# Fitting an antibody to a DUF2250 domain

The surface this antibody covered on its target, a DUF2250 domain-containing protein from unclassified Acidobacteriota, ran from a helix across a short strand and into a loop. Acidic side chains dotted all three parts.

Target sequence: MAGRTDADASLKHDLRRGEIIWVLKQDYPHLVTFRHLQLALRDRNIPVARRDLESYLSYLEEGGYIRCESHYDDQEAQNRILAAALTAKGLLLLDKKLTDPGVRF

The binder was an antibody Fv, made of heavy-chain and light-chain variable domains.

Starting sequences: VH: QVQLVQSGAEVKKPGSSVKVSCKASGYYFDKHAISWVRQAPGQGLEWIGGIGVNRGIINYNAKFQGRVTITVDKSTTTAYMELSSLRSEDTAVYFCARGRGYSTASALQVWGQGTTVTVSS VL: DIQMTQSPSSLSASVGDRVTITCKASQSIGSALAWYQQKPGKAPKFLIYAASKRASGVPDRFSGSGSGTDFTLTISSLQPEDFATYFCQQYDLDPVTFGQGTKLEIK

Here is the predicted structure of the unmutated complex.
């Protein structure tokens, strides 16, 4: 039970990262604001809390699948994501020419 | 107060290796990628590679793959770049730079002071 | 790899002049372009990111524009401290690549 619940939660996050890539593809290669992305996901019946969306975006950014525009607050040493765009590498992931265990479609 | 401080200049013989350190301070080390860029005398800038510190994802420029190793030590917030099988054309100033974000494919916001590496016989 | 070509390679200008430097990418990079200023013996200084956004502390006389493949850095009224070499950089795809540089000299 508990192990299955953890696997289900991991799969949910993987699928949400895939949905983000799909939403960003619609505007490739242009930036989509954080708010627009939240609304687009909500319209697909995927309401994501701000903290979770930031976590999904940082995961995708580190992999090079998206590029984020961020405001970096040096005094708080914290990165605040304002917008994101799909990269050419992100397209390869969507086209299944690359794989990432944390991203499912 | 964000700072990248690099190790001192090095004079090396062909065929040897060099390891340059880059001590980071003033920010959360794991929230930014670190890149290495070199500049030969009178030449432009050349990206060697970088590391996404959070997940440890390393990307090398294919030109250097097989000769370069990039590592980080999170406990000392220090990045390292080691270049082996040195040749005279590796003579350059080597910079570390912090990306704006988590990805090695990012704008390079903060630069170290540079480390001059001279390779001569 | 994405090649970045700057024009011109060098130029001479006077204090107060308006200067335009261009950078062309070999394929579309969206807005994933940065500009740097470098003075002799110094590390590059971060100027512009996302094609048009000024880094913190960069004077208003510096502006960037463009998207896709064609990008421009404009200095609206040159100051004595602006004589330097300028580089563009794409960060859309690894390996990140730089233009060859534009040396801006005092006339």
């Amino acid at each position: 039970m508990a192990g299955r619940t953890d696997a289900d939660a991991s799969l949910k996050h993987d699928l949400r990262r895939g949905e983000i890539i799909w939403v960003l593809k619609q505007d490739y290669p242009h930036l989509v604001t954080f708010r627009h992305l939240q609304l687009a996901l909500r319209d697909r019946n995927i309401p994501v809390a701000r903290r979770d969306l930031e976590s999904y975006l940082s995961y995708l950014e580190e992999g090079g699948y998206i590029r984020c525009e961020s405001h970096y607050d040096d005094q708080e040493a914290q990165n605040r994501i304002l917008a994101a765009a799909l990269t050419a590498k992100g397209l390869l992931l969507l086209d299944k020419k690359l794989t990432d265990p944390g991203v499912r479609f | 107060q964000v700072q990248l401080v690099q190790s001192g200049a090095e004079v090396k013989k062909p065929g040897s290796s060099v390891k340059v350190s880059c001590k980071a301070s003033g920010y959360y080390f794991d929230k930014h990628a670190i890149s290495w860029v070199r500049q030969a005398p009178g030449q432009g800038l050349e990206w060697i590679g970088g590391i996404g510190v959070n997940r440890g994802i390393i990307n090398y420029n294919a030109k250097f793959q097989g000769r370069v190793t990039i590592t980080v030590d999170k406990s000392t917030t220090t990045a390292y770049m080691e270049l082996s099988s040195l040749r005279s054309e590796d003579t350059a100033v080597y910079f570390c730079a912090r990306g704006r974000g988590y990805s090695t494919a990012s704008a390079l916001q903060v630069w170290g002071q540079g480390t001059t590496v001279t390779v001569s016989s | 790899d994405i090649q970045m070509t700057q024009s011109p390679s060098s130029l001479s200008a006077s204090v107060g002049d308006r200067v335009t430097i261009t950078c062309k990418a070999s394929q579309s990079i969206g807005s994933a372009l940065a500009w740097y200023q470098q003075k002799p013996g110094k590390a590059p200084k971060f100027l512009i990111y996302a094609a048009s956004k000024r880094a913190s502390g960069v004077p208003d006389r510096f502006s960037g524009s463009g998207s896709g493949t064609d990008f421009t850095l404009t200095i609206s009224s040159l100051q004595p401290e602006d004589f330097a070499t300028y580089f563009c950089q794409q960060y859309d795809l690894d390996p990140v690549t730089f233009g060859q540089g534009t040396k801006l000299e005092i006339k």

All structures and binding effects described here were predicted rather than measured, and they may be mistaken. Residues are numbered sequentially along each chain, not by an antibody convention. Each candidate carried one substitution and was compared with the template, meaning the best design up to that point.

## The helix around target E62

The first candidate carried heavy-chain R55Y, in the binding loop CDR-H2. The arginine had rested against target Y59 and E62, hydrogen-bonded to both, and formed a salt bridge with target D100. The substitution was predicted to be beneficial, and this candidate became the template.

Tyrosine gave up the salt bridge and the bonds to Y59 but kept the packing and the backbone bond to E62, which heavy-chain G56 now bonded to as well. A flat ring may have seated the loop better on the helix.

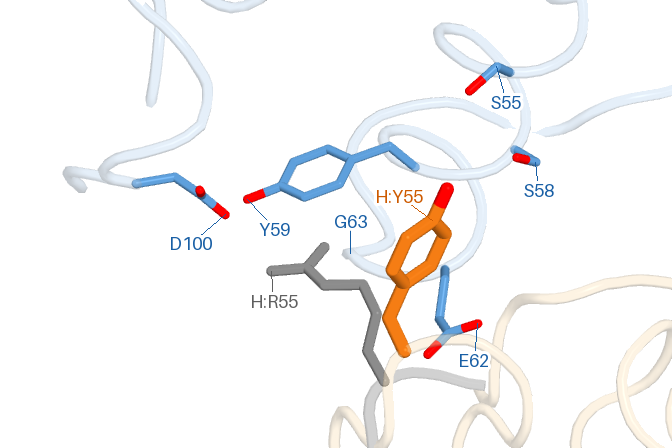
Heavy-chain R55Y near target Y59, E62 and D100, with the old side chain in gray, the new one in orange and target residues in blue. In every panel, a dashed line is a polar contact in that particular model; the text counts only contacts that most of the models share.

In CDR-H3, heavy-chain Y102W replaced a tyrosine that lay across target S58, E61 and E62 and bonded to E61 through its backbone. This candidate underperformed badly in silico. It could not be placed reliably on the target, perhaps because the larger indole did not fit against the helix.

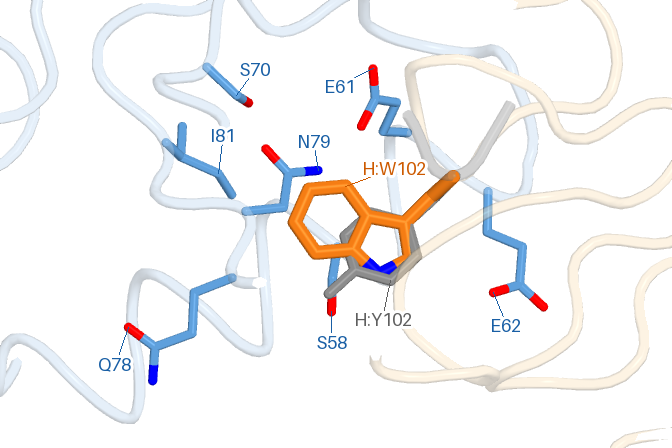
Heavy-chain Y102W with target S58, E61 and E62.

## The target's loop and adjoining strand

Heavy-chain K31Y altered a CDR-H1 lysine that touched target A77, Q78 and N79 and hydrogen-bonded to N79 and the backbone of D73 and E76. The predicted effect was neutral, so lysine stayed. Tyrosine still leaned on A77 and Q78 and found a bond to the A77 backbone, which may have offset the lost contacts.

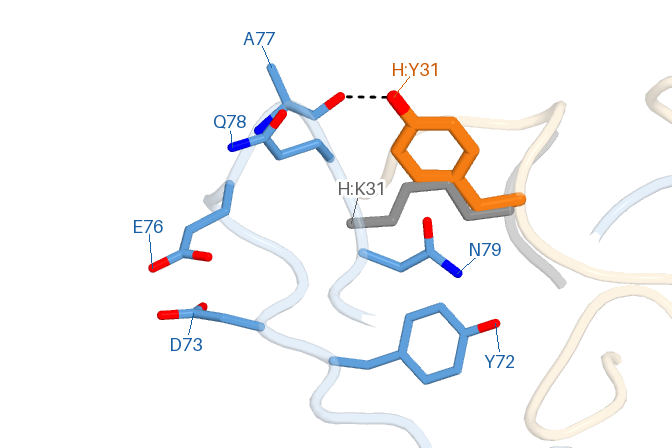
Heavy-chain K31Y beside target D73, E76, A77, Q78 and N79.

Nearby, heavy-chain G26H added a side chain where glycine had only grazed target D74 and Q75. The candidate underperformed the template in silico. Histidine found no lasting partner, so the loop may have lost glycine's backbone freedom for nothing in return.

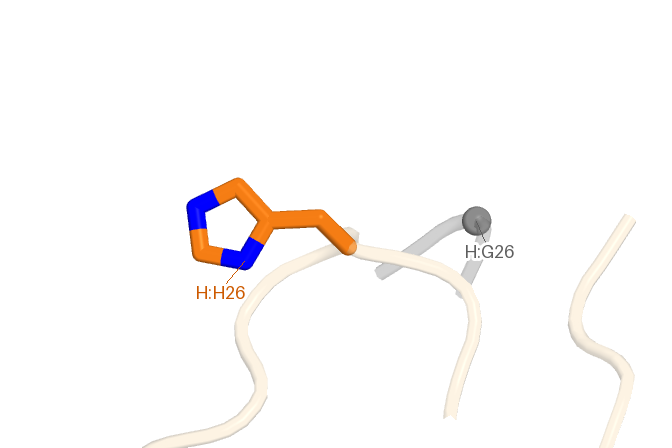
Heavy-chain G26H, with the old binder laid onto the new pose and no target residue near enough to draw.

Heavy-chain G101I changed a CDR-H3 glycine that made glancing contact with target E61 and Y72. It was predicted to be strongly deleterious, and no dependable model of the complex emerged. A branched side chain could have crowded the interface or distorted the loop.

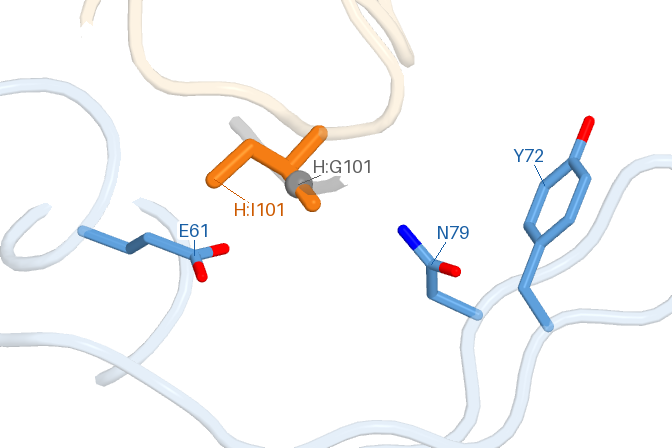
Heavy-chain G101I with target E61, Y72 and N79.

In CDR-L2, light-chain A50R lengthened a residue that just reached target E69 on the strand. The prediction was deleterious. Arginine lay against E69 without forming a salt bridge, while heavy-chain R100 lost its hold on target Y72 and heavy-chain K31 left target Q78. Those losses may have outweighed the added contact.

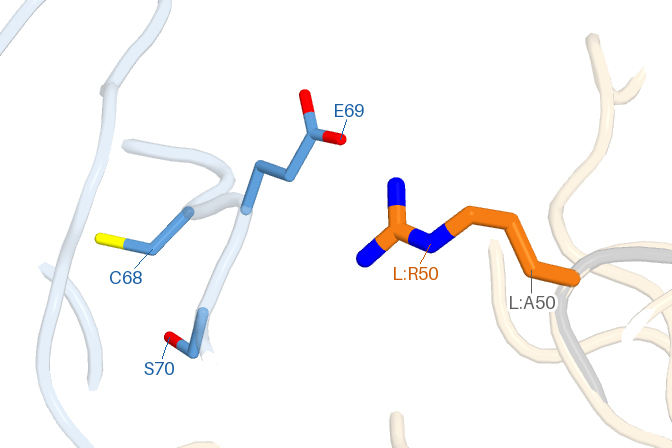
Light-chain A50R near target C68, E69 and S70, with the old binder laid onto the new pose.

Heavy-chain G26T returned to the glycine at the edge of target D74 and Q75. In silico, it underperformed. Threonine merely brushed target E76, and heavy-chain K31 again lost target Q78. With two quite different replacements disfavored, glycine's flexibility seemed the likeliest explanation.

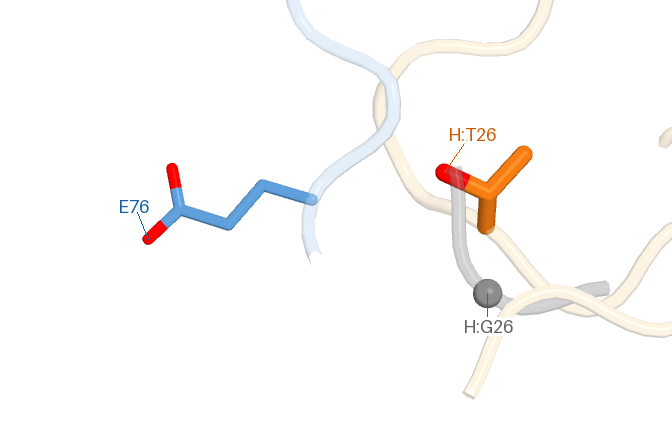
Heavy-chain G26T beside target E76.

## CDR-H2 and CDR-H3 along the helix

Heavy-chain N54S shortened a residue whose backbone hydrogen-bonded to target E62. The substitution was predicted to be neutral and was not kept. Serine made the same bond, as might be expected of a contact that did not use the side chain.

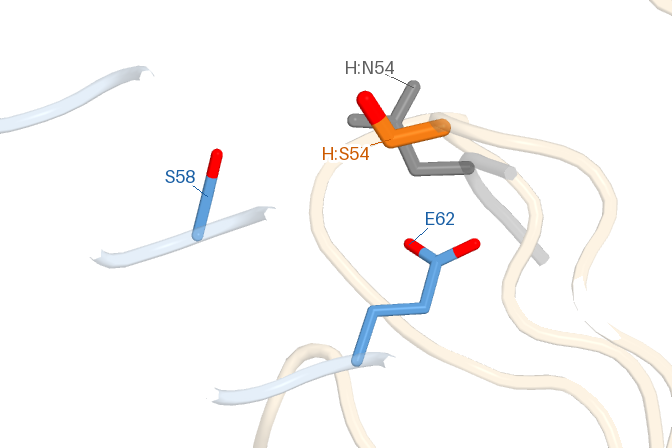
Heavy-chain N54S with target S58 and E62.

Heavy-chain G52L put leucine in place of a glycine that skimmed target E62. The candidate underperformed by a wide margin in silico and had no well-defined position on the target. There was probably too little room for leucine where this loop met the helix.

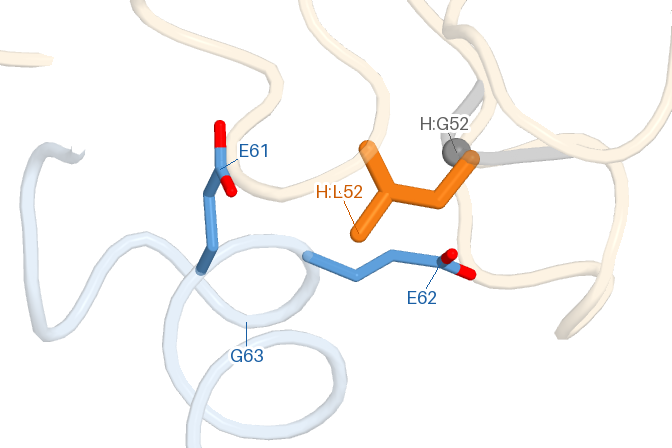
Heavy-chain G52L laid onto the earlier design's pose, near target E61, E62 and G63.

Heavy-chain Y55H exchanged the ring lying on target Y59 and E62 for a smaller, more polar one. Predicted binding was about unchanged, and the template kept tyrosine. Histidine preserved those contacts and added hydrogen bonds to target S58 and the S55 backbone, but the binder shifted and heavy-chain Y102 lost some of its helix contacts. Either ring appeared to serve at this position.

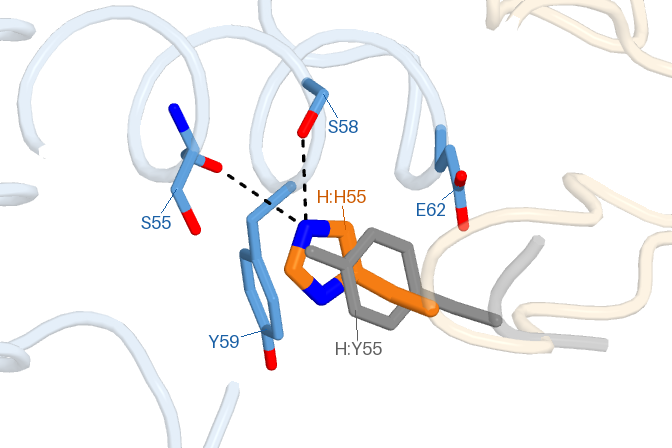
Heavy-chain Y55H among target S55, S58, Y59 and E62.

Heavy-chain Y102R placed a positive charge where tyrosine covered target S58, E61 and E62. This candidate outperformed the template in silico and replaced it. Arginine retained the packing and the backbone bond to E61, and added a salt bridge to that glutamate. Its flat, charged tip plausibly suited the acidic helix while covering it much as tyrosine had.

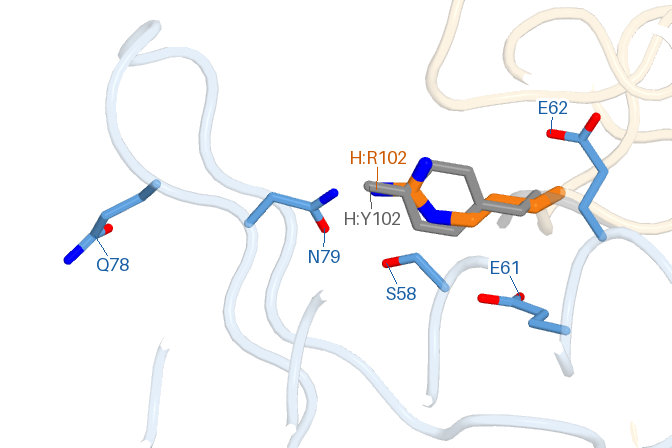
Heavy-chain Y102R against target S58, E61 and E62.

Heavy-chain R102K then swapped that arginine, with its packing and its bonds to target E61, for another positive residue. The effect was predicted to be severely deleterious, so arginine remained. Lysine touched target E61 and E62 and hydrogen-bonded to S58, but lost both the salt bridge and the backbone bond. Charge alone was apparently insufficient, and together with the tryptophan result this suggested a position sensitive to shape.

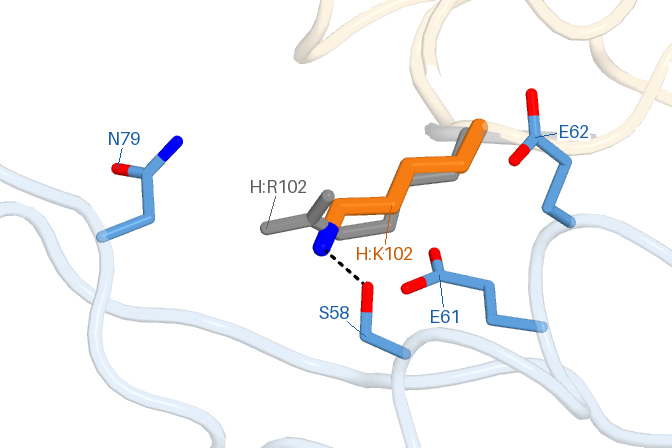
Heavy-chain R102K with target S58, E61, E62 and N79.

## Around target K89, G63 and D100

Light-chain L93Q, in CDR-L3, made a polar residue of the leucine that rested on target K89. It was predicted to be beneficial and was carried forward.

Glutamine itself had no consistent target contact. The binder shifted, bringing heavy-chain V2 and Y27 onto target D74 and heavy-chain Y28 onto target Q75, while heavy-chain R102 lost its salt bridge. Releasing K89 may have let the antibody settle toward the target's loop, though the local contacts alone did not explain the gain.

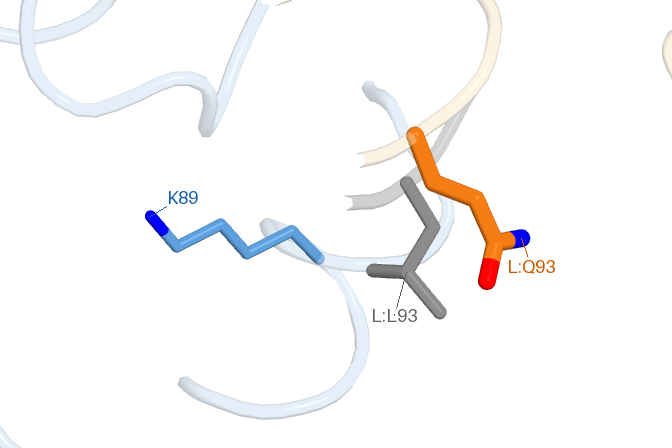
Light-chain L93Q near target K89.

Heavy-chain S103Y enlarged a CDR-H3 serine in faint contact with target E61, E62 and G64. The candidate ran about level with the template in silico, and serine stayed. The ring settled on target G63 and G64, but contacts elsewhere disappeared, including a salt bridge from heavy-chain R100 to target E69. Gains and losses may have cancelled.

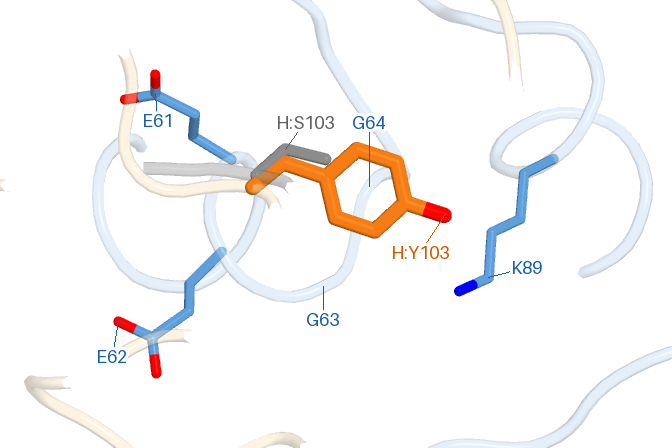
Heavy-chain S103Y with target E61, E62, G63 and G64.

Heavy-chain G52R introduced a positive side chain at the glycine that lightly touched target E62. The prediction was sharply deleterious, with no trustworthy placement of the binder. Arginine fared as leucine had despite the nearby acid, which pointed to a limit of space or backbone shape.

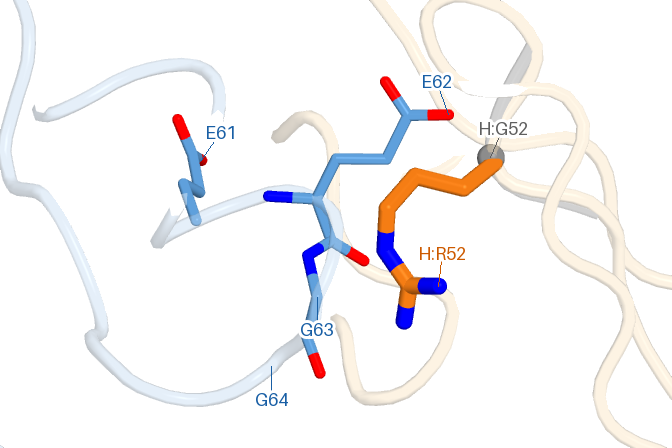
Heavy-chain G52R laid onto the earlier design's pose, near target E61, E62, G63 and G64.

Farther along CDR-H2, heavy-chain I57K replaced an isoleucine that sat against target E62. The candidate outperformed in silico and became the template. Lysine kept that contact, lay along target Y59 and hydrogen-bonded to it, and formed a salt bridge with target D100. Its reach and charge probably recovered the kinds of polar contact once made by heavy-chain R55, now with the tyrosine ring also in place.

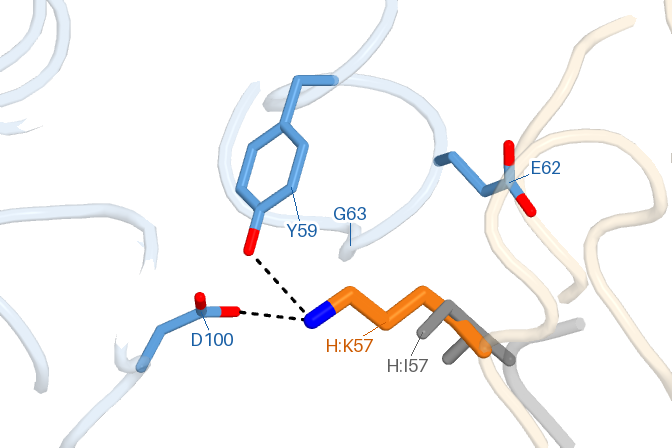
Heavy-chain I57K with target Y59, E62, G63 and D100.

Heavy-chain K57R changed the lysine that spanned target Y59, E62 and D100. This was predicted to be neutral, and lysine was retained. Arginine held on to E62 and the D100 salt bridge, trading Y59 for contact with target G63 and a hydrogen bond to target Y65. A long, positive side chain seemed to be the shared requirement.

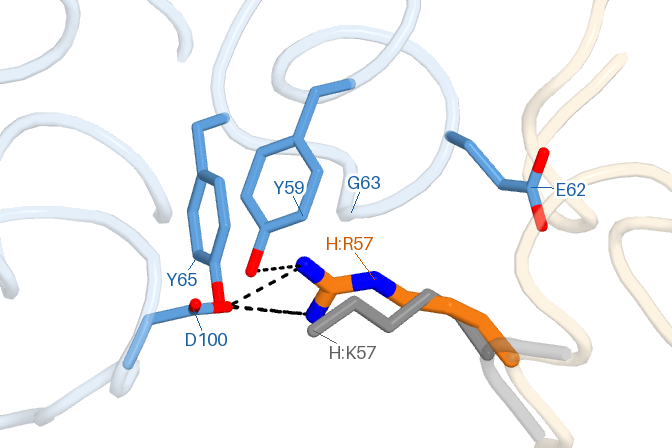
Heavy-chain K57R among target Y59, E62, G63, Y65 and D100.

## The whole interface

The best design combined heavy-chain R55Y, I57K and Y102R with light-chain L93Q, and it far outperformed the starting antibody in silico.

Final sequences: VH: QVQLVQSGAEVKKPGSSVKVSCKASGYYFDKHAISWVRQAPGQGLEWIGGIGVNYGKINYNAKFQGRVTITVDKSTTTAYMELSSLRSEDTAVYFCARGRGRSTASALQVWGQGTTVTVSS VL: DIQMTQSPSSLSASVGDRVTITCKASQSIGSALAWYQQKPGKAPKFLIYAASKRASGVPDRFSGSGSGTDFTLTISSLQPEDFATYFCQQYDQDPVTFGQGTKLEIK

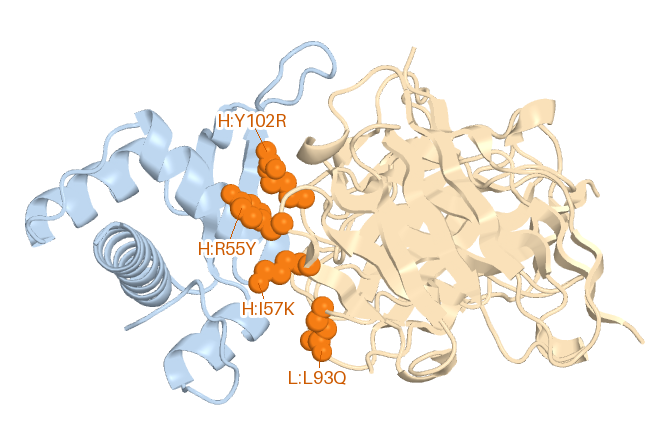
The final complex, with the target in pale blue, the binder in pale orange and side chains that differ from the start as orange spheres.

The predictions favored a binder centered on the target helix from S58 to E62. The backbone of heavy-chain residues 54 to 56 hydrogen-bonded to target E62. Around that anchor, the preferred heavy-chain side chains were a tyrosine or histidine ring at 55, lysine or arginine at 57 to reach target D100, and arginine specifically at 102, lying over target E61 and E62.

The target's loop supplied a second patch. Heavy-chain Y27, Y28 and K31 lined it, with tyrosine also tolerated at 31, while heavy-chain H32 and R100 met target Y72 and heavy-chain R98 paired with target D74. Light-chain D92 added a salt bridge to target R67 on the strand, and glutamine was favored over leucine at light-chain 93.

The predictions argued against replacing the heavy-chain glycines at 26 and especially at 52 and 101, however little they touched the target. They also disfavored tryptophan or lysine at heavy-chain 102 and arginine at light-chain 50. Even on this acidic surface, added positive charge was predicted to help only at particular positions, and with a side chain of suitable shape.